# Redesigning a nanobody against the ribosomal silencing factor RsfS

A tryptophan stands out on one strand of this site on RsfS, a ribosomal silencing factor from Bacteroidota. Around it are leucines, a tyrosine and several acidic side chains. All the structures and binding effects here come from computation, with nothing measured at the bench.

Target: MTKKTVSTDTLLSAILHELSQIKARDIVLMDLRGIESAVCSYFVVCTGNSSTHVHSIAGQVEKQVSRTTGERPWHVEGADNAQWVLMDYADIVVHVFQEATRQFYDLESLWGDAKITRIEEEA

Starting nanobody: QVQLAESGGGLVQPGGSLRLSCSASGGFRIIFIMGWYRQAPGKQRELVASIRNGSKSNTNYADSVKGRFTISRDNVEKRVYLEMNNLKPEDTAVYYCNAEVAPREYWGQGTQVTVSS

Numbering runs sequentially along each chain, without an antibody scheme. The binder's CDR1 and CDR3 meet at that tryptophan, the target's W84, while CDR2 lies against target residues L110 to D113. Each variant is built on the current lead, initially the starting nanobody, and compared with it.

## I33T/R52K/S55P/E100K

Binder I33 grazes target Y105, while R52 hydrogen-bonds to that tyrosine's backbone and E100 also hydrogen-bonds to it. S55 rests against target I35, W111 and D113 and shares a backbone hydrogen bond with L110.

The variant is a poorer predicted binder, with no reliable pose. Proline lacks a backbone NH and may disrupt the pairing with L110, though any of the changes could contribute.

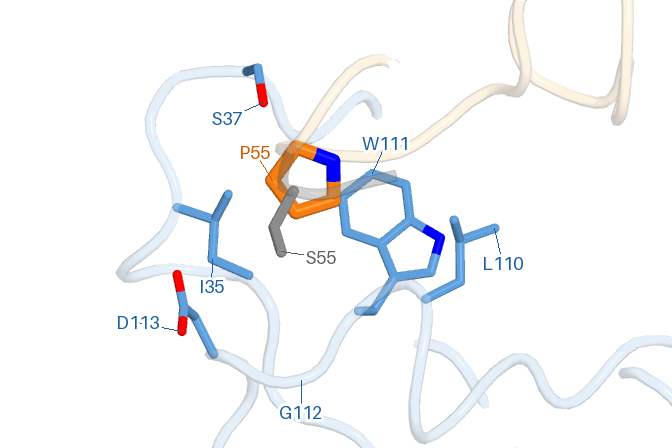
S55P near target I35, L110 and W111, with the old side chain gray, the new one orange and target residues blue. These views use one predicted model apiece and draw its polar contacts as dashes; the description keeps to bonds found in a majority of the models.

## R29Q/R52L/N53D/S55R

Binder R29 in CDR1 forms a salt bridge with target D88 and hydrogen-bonds to the backbone of V39 and A90. In CDR2, R52 and S55 contact target L110, and N53 brushes it.

This gives a poorer predicted binder that cannot be placed with confidence. Glutamine cannot replace the charge facing D88, and arginine may crowd position 55.

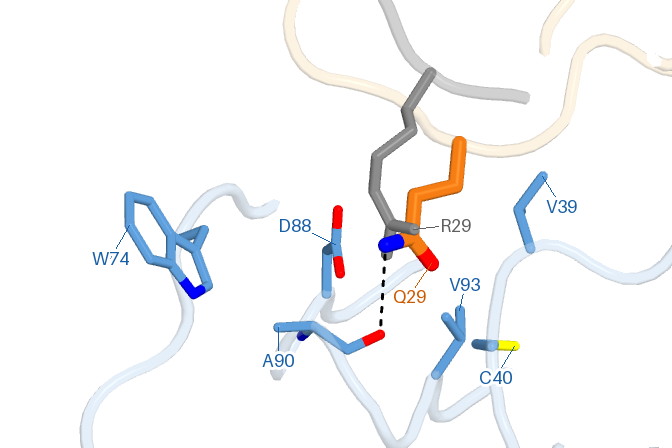
R29Q beside target V39, D88 and A90.

## I30A/G54K/S55K/R104K

Binder I30 packs against target V39 and V93, and G54 lightly touches S37, L110 and W111. S55 pairs with target L110, and R104 forms salt bridges with E77 and D80.

Again the result is a poorer predicted binder without a dependable pose. Alanine probably underfills the valine patch, while the CDR2 lysines add bulk close to the target.

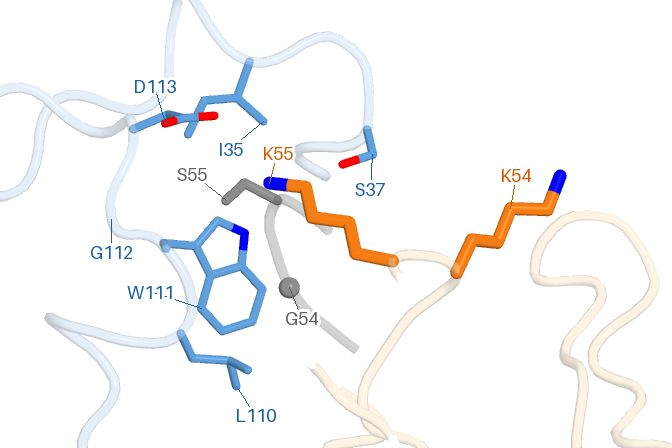
S55K and G54K laid onto the earlier pose, near target I35, L110 and W111.

## I30L/N53D/V101R

Binder I30 sits on the target's valines, N53 skims L110 and W111, and V101 in CDR3 has no consistent contact.

The variant is a better predicted binder and becomes the current lead. L30 packs against target L86, D88 and V93, while D53 remains peripheral. R101 lies along target L86 and forms a salt bridge with E77, which binder R104 gives up. Arginine plausibly suits this spot because its hydrocarbon stem can cover a leucine while its tip reaches an acid, but its contribution is not isolated.

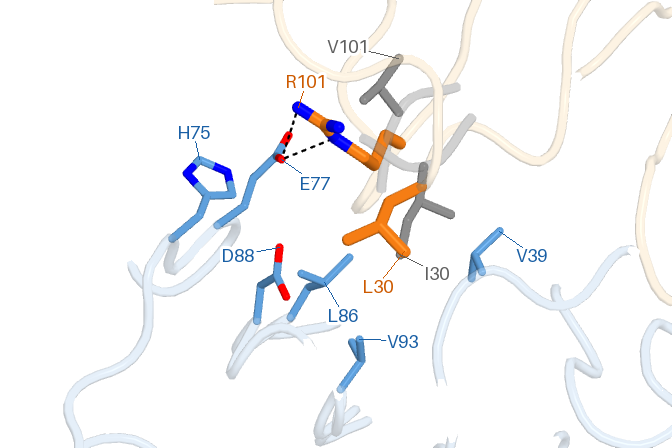
I30L and V101R with target E77, L86, D88 and V93.

## L30S/G54R/S55R

Binder L30 covers target L86 and V93, and G54 now makes a backbone hydrogen bond to S37. S55 hydrogen-bonds to the target backbone at L110 and G112.

A far poorer predicted binder results, with no trustworthy pose. Serine gives up hydrophobic surface, and the arginines probably do not fit where CDR2 runs so near the target.

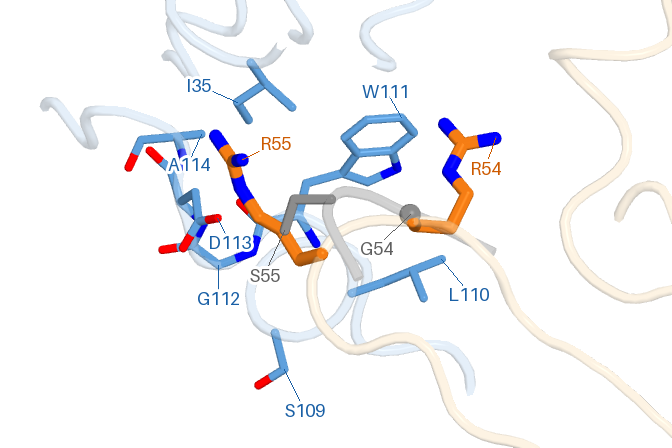
S55R and G54R laid onto the earlier pose, beside target I35 and L110 to D113.

## R52V/K56R/S57P/P103L

Binder R52 hydrogen-bonds to the backbone of target Y105, and K56 only grazes L110 and D113. S57 makes no lasting contact, while P103 packs against target W84 and Y105.

Together these make a better predicted binder, which takes over as the current lead. V52 packs against target L110, R56 forms a salt bridge with D113, and P57 stays out of contact. L103 keeps the aromatic contacts and adds target Q83 and T101. Broader packing and the new charge pair could both help.

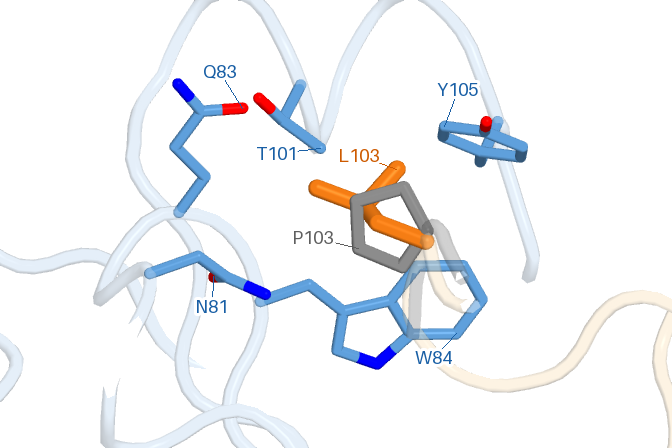
P103L among target Q83, W84, T101 and Y105.

## F32I/M34V

Binder F32 in CDR1 touches target W84, Y105 and L110, whereas M34 has no steady contact.

The pair yields a better predicted binder and is carried forward. I32 retains only target W84, and V34 makes no regular contact either, so the contacts do not explain the gain.

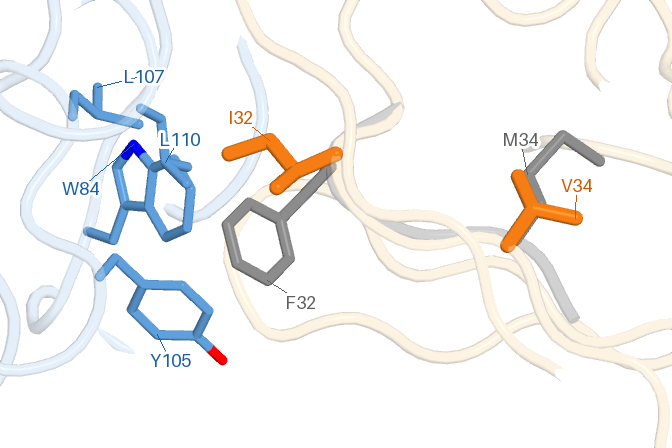
F32I and M34V, shown with target W84, Y105 and L110.

## I32E/V52H/S55T/R101Q

Binder I32 rests on target W84 and V52 on L110. S55 bonds to the target backbone around G112, and R101 pairs with E77.

This is a much poorer predicted binder, and its placement is uncertain. Likely costs include putting a charge against the tryptophan and losing the salt bridge. Even threonine's extra methyl may be unwelcome at position 55.

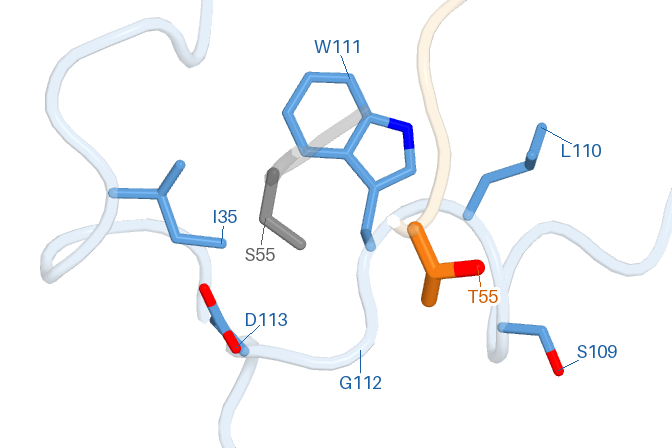
S55T laid onto the earlier pose, near target I35, W111 and G112.

## S55V/R101T/L103Q

Binder S55 hydrogen-bonds to the target backbone, R101 spans E77 and L86, and L103 lies against W84 and Y105.

The outcome is a far poorer predicted binder with no settled pose. Valine has no hydroxyl to offer, threonine cannot form the salt bridge, and glutamine is more polar than leucine. Any of these could be responsible.

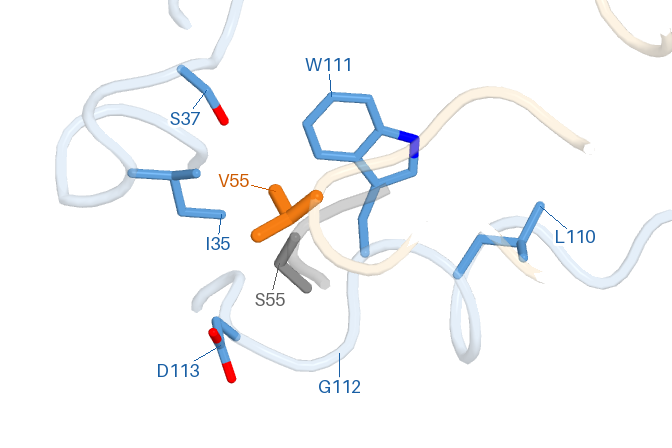
S55V beside target I35, L110, W111 and D113.

## I32M/L103M

Binder I32 touches only target W84, while L103 contacts Q83, W84, T101 and Y105.

The double methionine variant is a better predicted binder and becomes the current lead. M32 keeps target W84 and reaches Y105 and L110, while M103 has the same partners as the leucine. Flexible, sulfur-containing side chains may fit the aromatic surface more closely. Reach alone is unlikely to explain it, since F32 touched the same residues.

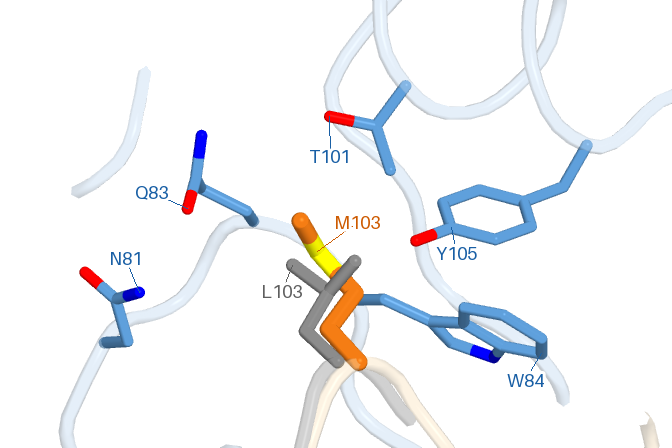
L103M with target Q83, W84, T101 and Y105.

## G54D/A102V

Binder G54 lightly touches target S37, L110 and W111, and A102 sits against W84 and L86.

These changes produce a much poorer predicted binder, despite some added contacts. D54 makes a backbone hydrogen bond to target S37 and packs against L110, and V102 also reaches E77. However, binder M32 loses target L110 and R101 loses L86, suggesting that the extra bulk displaces neighboring side chains.

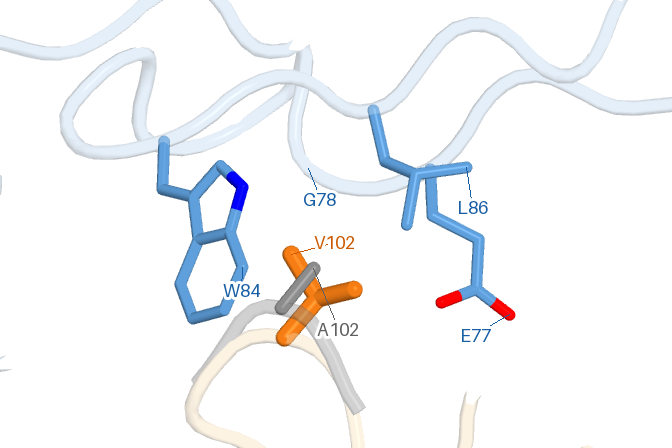
A102V against target E77, W84 and L86.

## G54N/R56L/A102D

Binder G54 skirts target L110, R56 pairs with D113, and A102 rests on W84 and L86.

The variant is a far poorer predicted binder and adopts a different pose. N54 grazes target Q21, L56 brushes E18 and Q60, and D102 has no steady partner. Losing the salt bridge while placing an acid on a hydrophobic patch may make the original arrangement unfavorable.

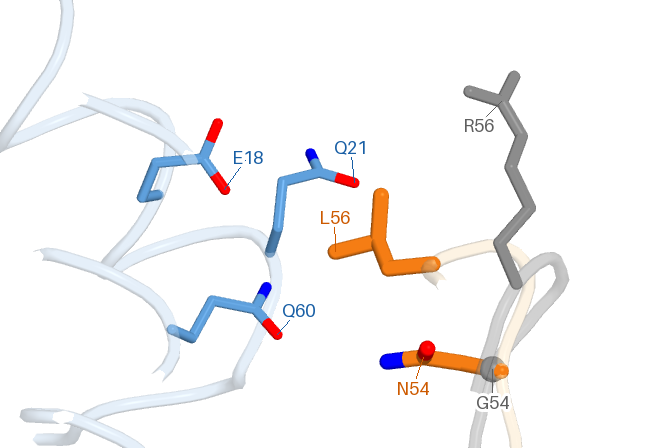
G54N and R56L near target E18, Q21 and Q60, with the old binder laid onto the new pose.

## R29I/R56K

Binder R29 engages target D88 and the backbone of V39 and A90, while R56 forms its salt bridge with D113.

Replacing both arginines leaves a far poorer predicted binder. I29 has no stable contact, and K56 only skims target D113. Binder N75 picks up target S37 and V39, apparently without compensating. Lysine was present at position 56 in earlier leads, so the lost polar network at position 29 is the stronger suspect.

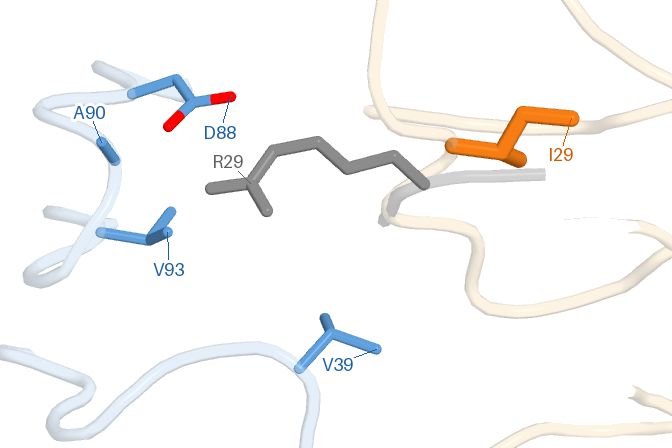
R29I near target V39, D88 and A90.

## R101I/A102K

Binder R101 pairs with target E77 and lies on L86, next to A102 on W84.

Here too the result is a much poorer predicted binder, with no convincing pose. Moving the positive charge along by one residue probably gives up the reach to E77 while forcing a long side chain into a space that suits alanine.

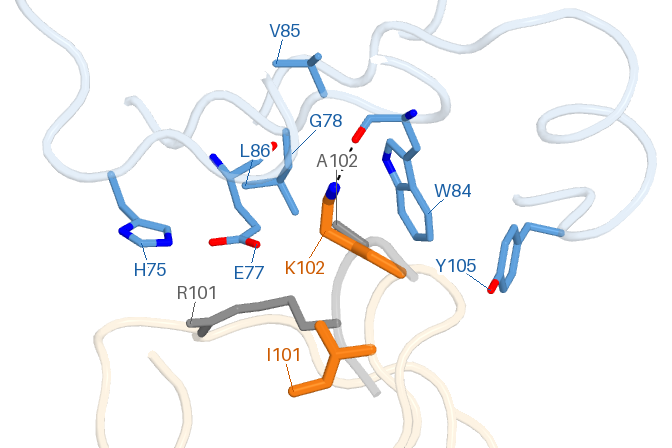
A102K and R101I beside target E77, W84 and L86.

## R29Q/V52L/D53K/E100K

Binder R29 pairs with target D88, V52 touches L110, D53 rests against W111, and E100 hydrogen-bonds to Y105.

This combination is a far poorer predicted binder, in a different pose. Q29 has no steady contact, and L52 lands on target F43, W84 and W111. K53 forms a salt bridge with target E77, and K100 packs against F104 and Y105. The charge reversals and the loss of R29 may drive the rearrangement.

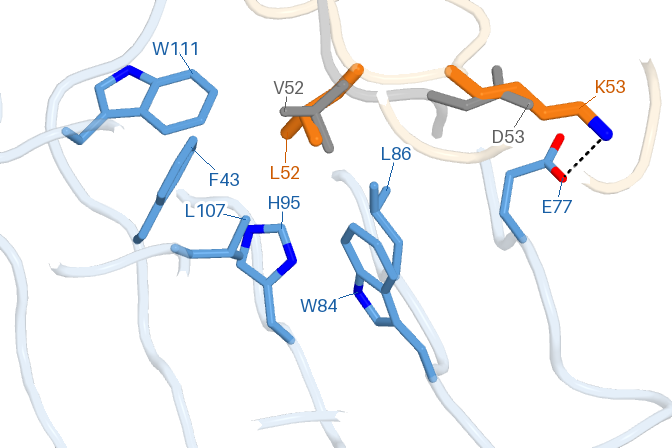
V52L and D53K with target F43, E77, W84 and W111, the old binder laid onto the new pose.

## R29S/D53S/G54F/E100Y

Binder R29 holds target D88, D53 and G54 lie by W111, and E100 bonds to Y105.

A far poorer predicted binder emerges, and it cannot be positioned reliably. Serine is probably too short to replace the arginine's bonds, and the new aromatic rings may crowd the interface.

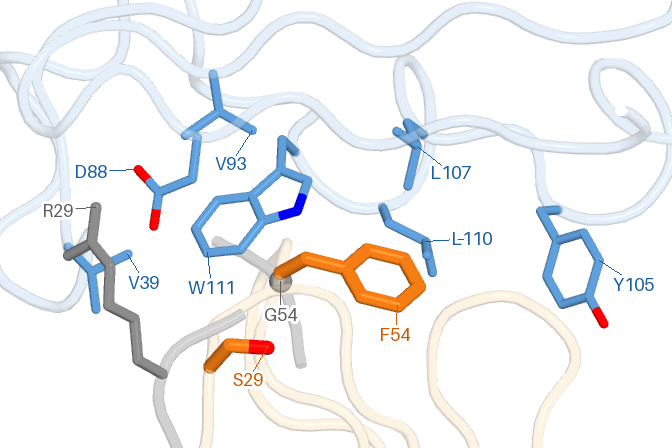
R29S and G54F laid onto the earlier pose, near target V39, D88, L110 and W111.

## The best design and what RsfS wants

The best design is the I32M/L103M variant, which differs from the start by I30L/F32M/M34V/R52V/N53D/K56R/S57P/V101R/P103M. It is a far better predicted binder than the starting nanobody, with a confidently modelled interface.

Final sequence: QVQLAESGGGLVQPGGSLRLSCSASGGFRLIMIVGWYRQAPGKQRELVASIVDGSRPNTNYADSVKGRFTISRDNVEKRVYLEMNNLKPEDTAVYYCNAERAMREYWGQGTQVTVSS

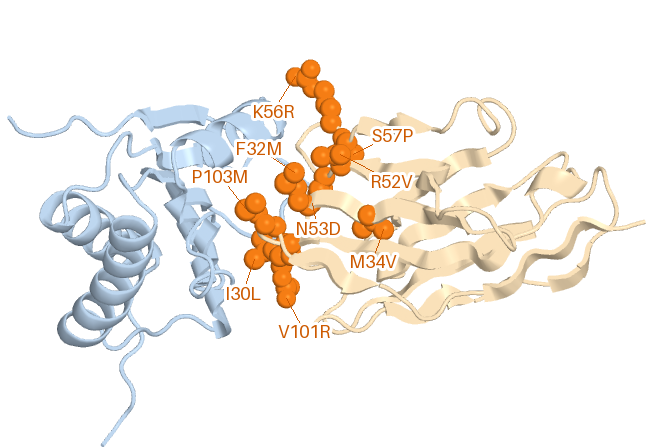
The whole final complex, with the target pale blue, the binder pale orange and side chains that differ from the start as orange spheres.

The predictions favor a hydrophobic center. Binder M32 and M103 cover target W84 and Y105, L30 lies over V39, F43, L86 and V93, and V52 meets L110. Around this center they favor arginines facing the target's acids: binder R29 to D88, R56 to D113, R101 to E77 and R104 to D80. Binder E100 adds a hydrogen bond to target Y105.

Where the chains run close, the predictions favor keeping binder G54, S55 and A102 small, with S55 bonding to the target backbone at L110, G112 and D113. Every variant that alters one of these, or R29, is a poorer predicted binder, although no change is tested alone. The things to avoid appear to be bulk at those tight positions, charges placed directly on the W84 patch, and loss of the arginines that pair with the acidic rim.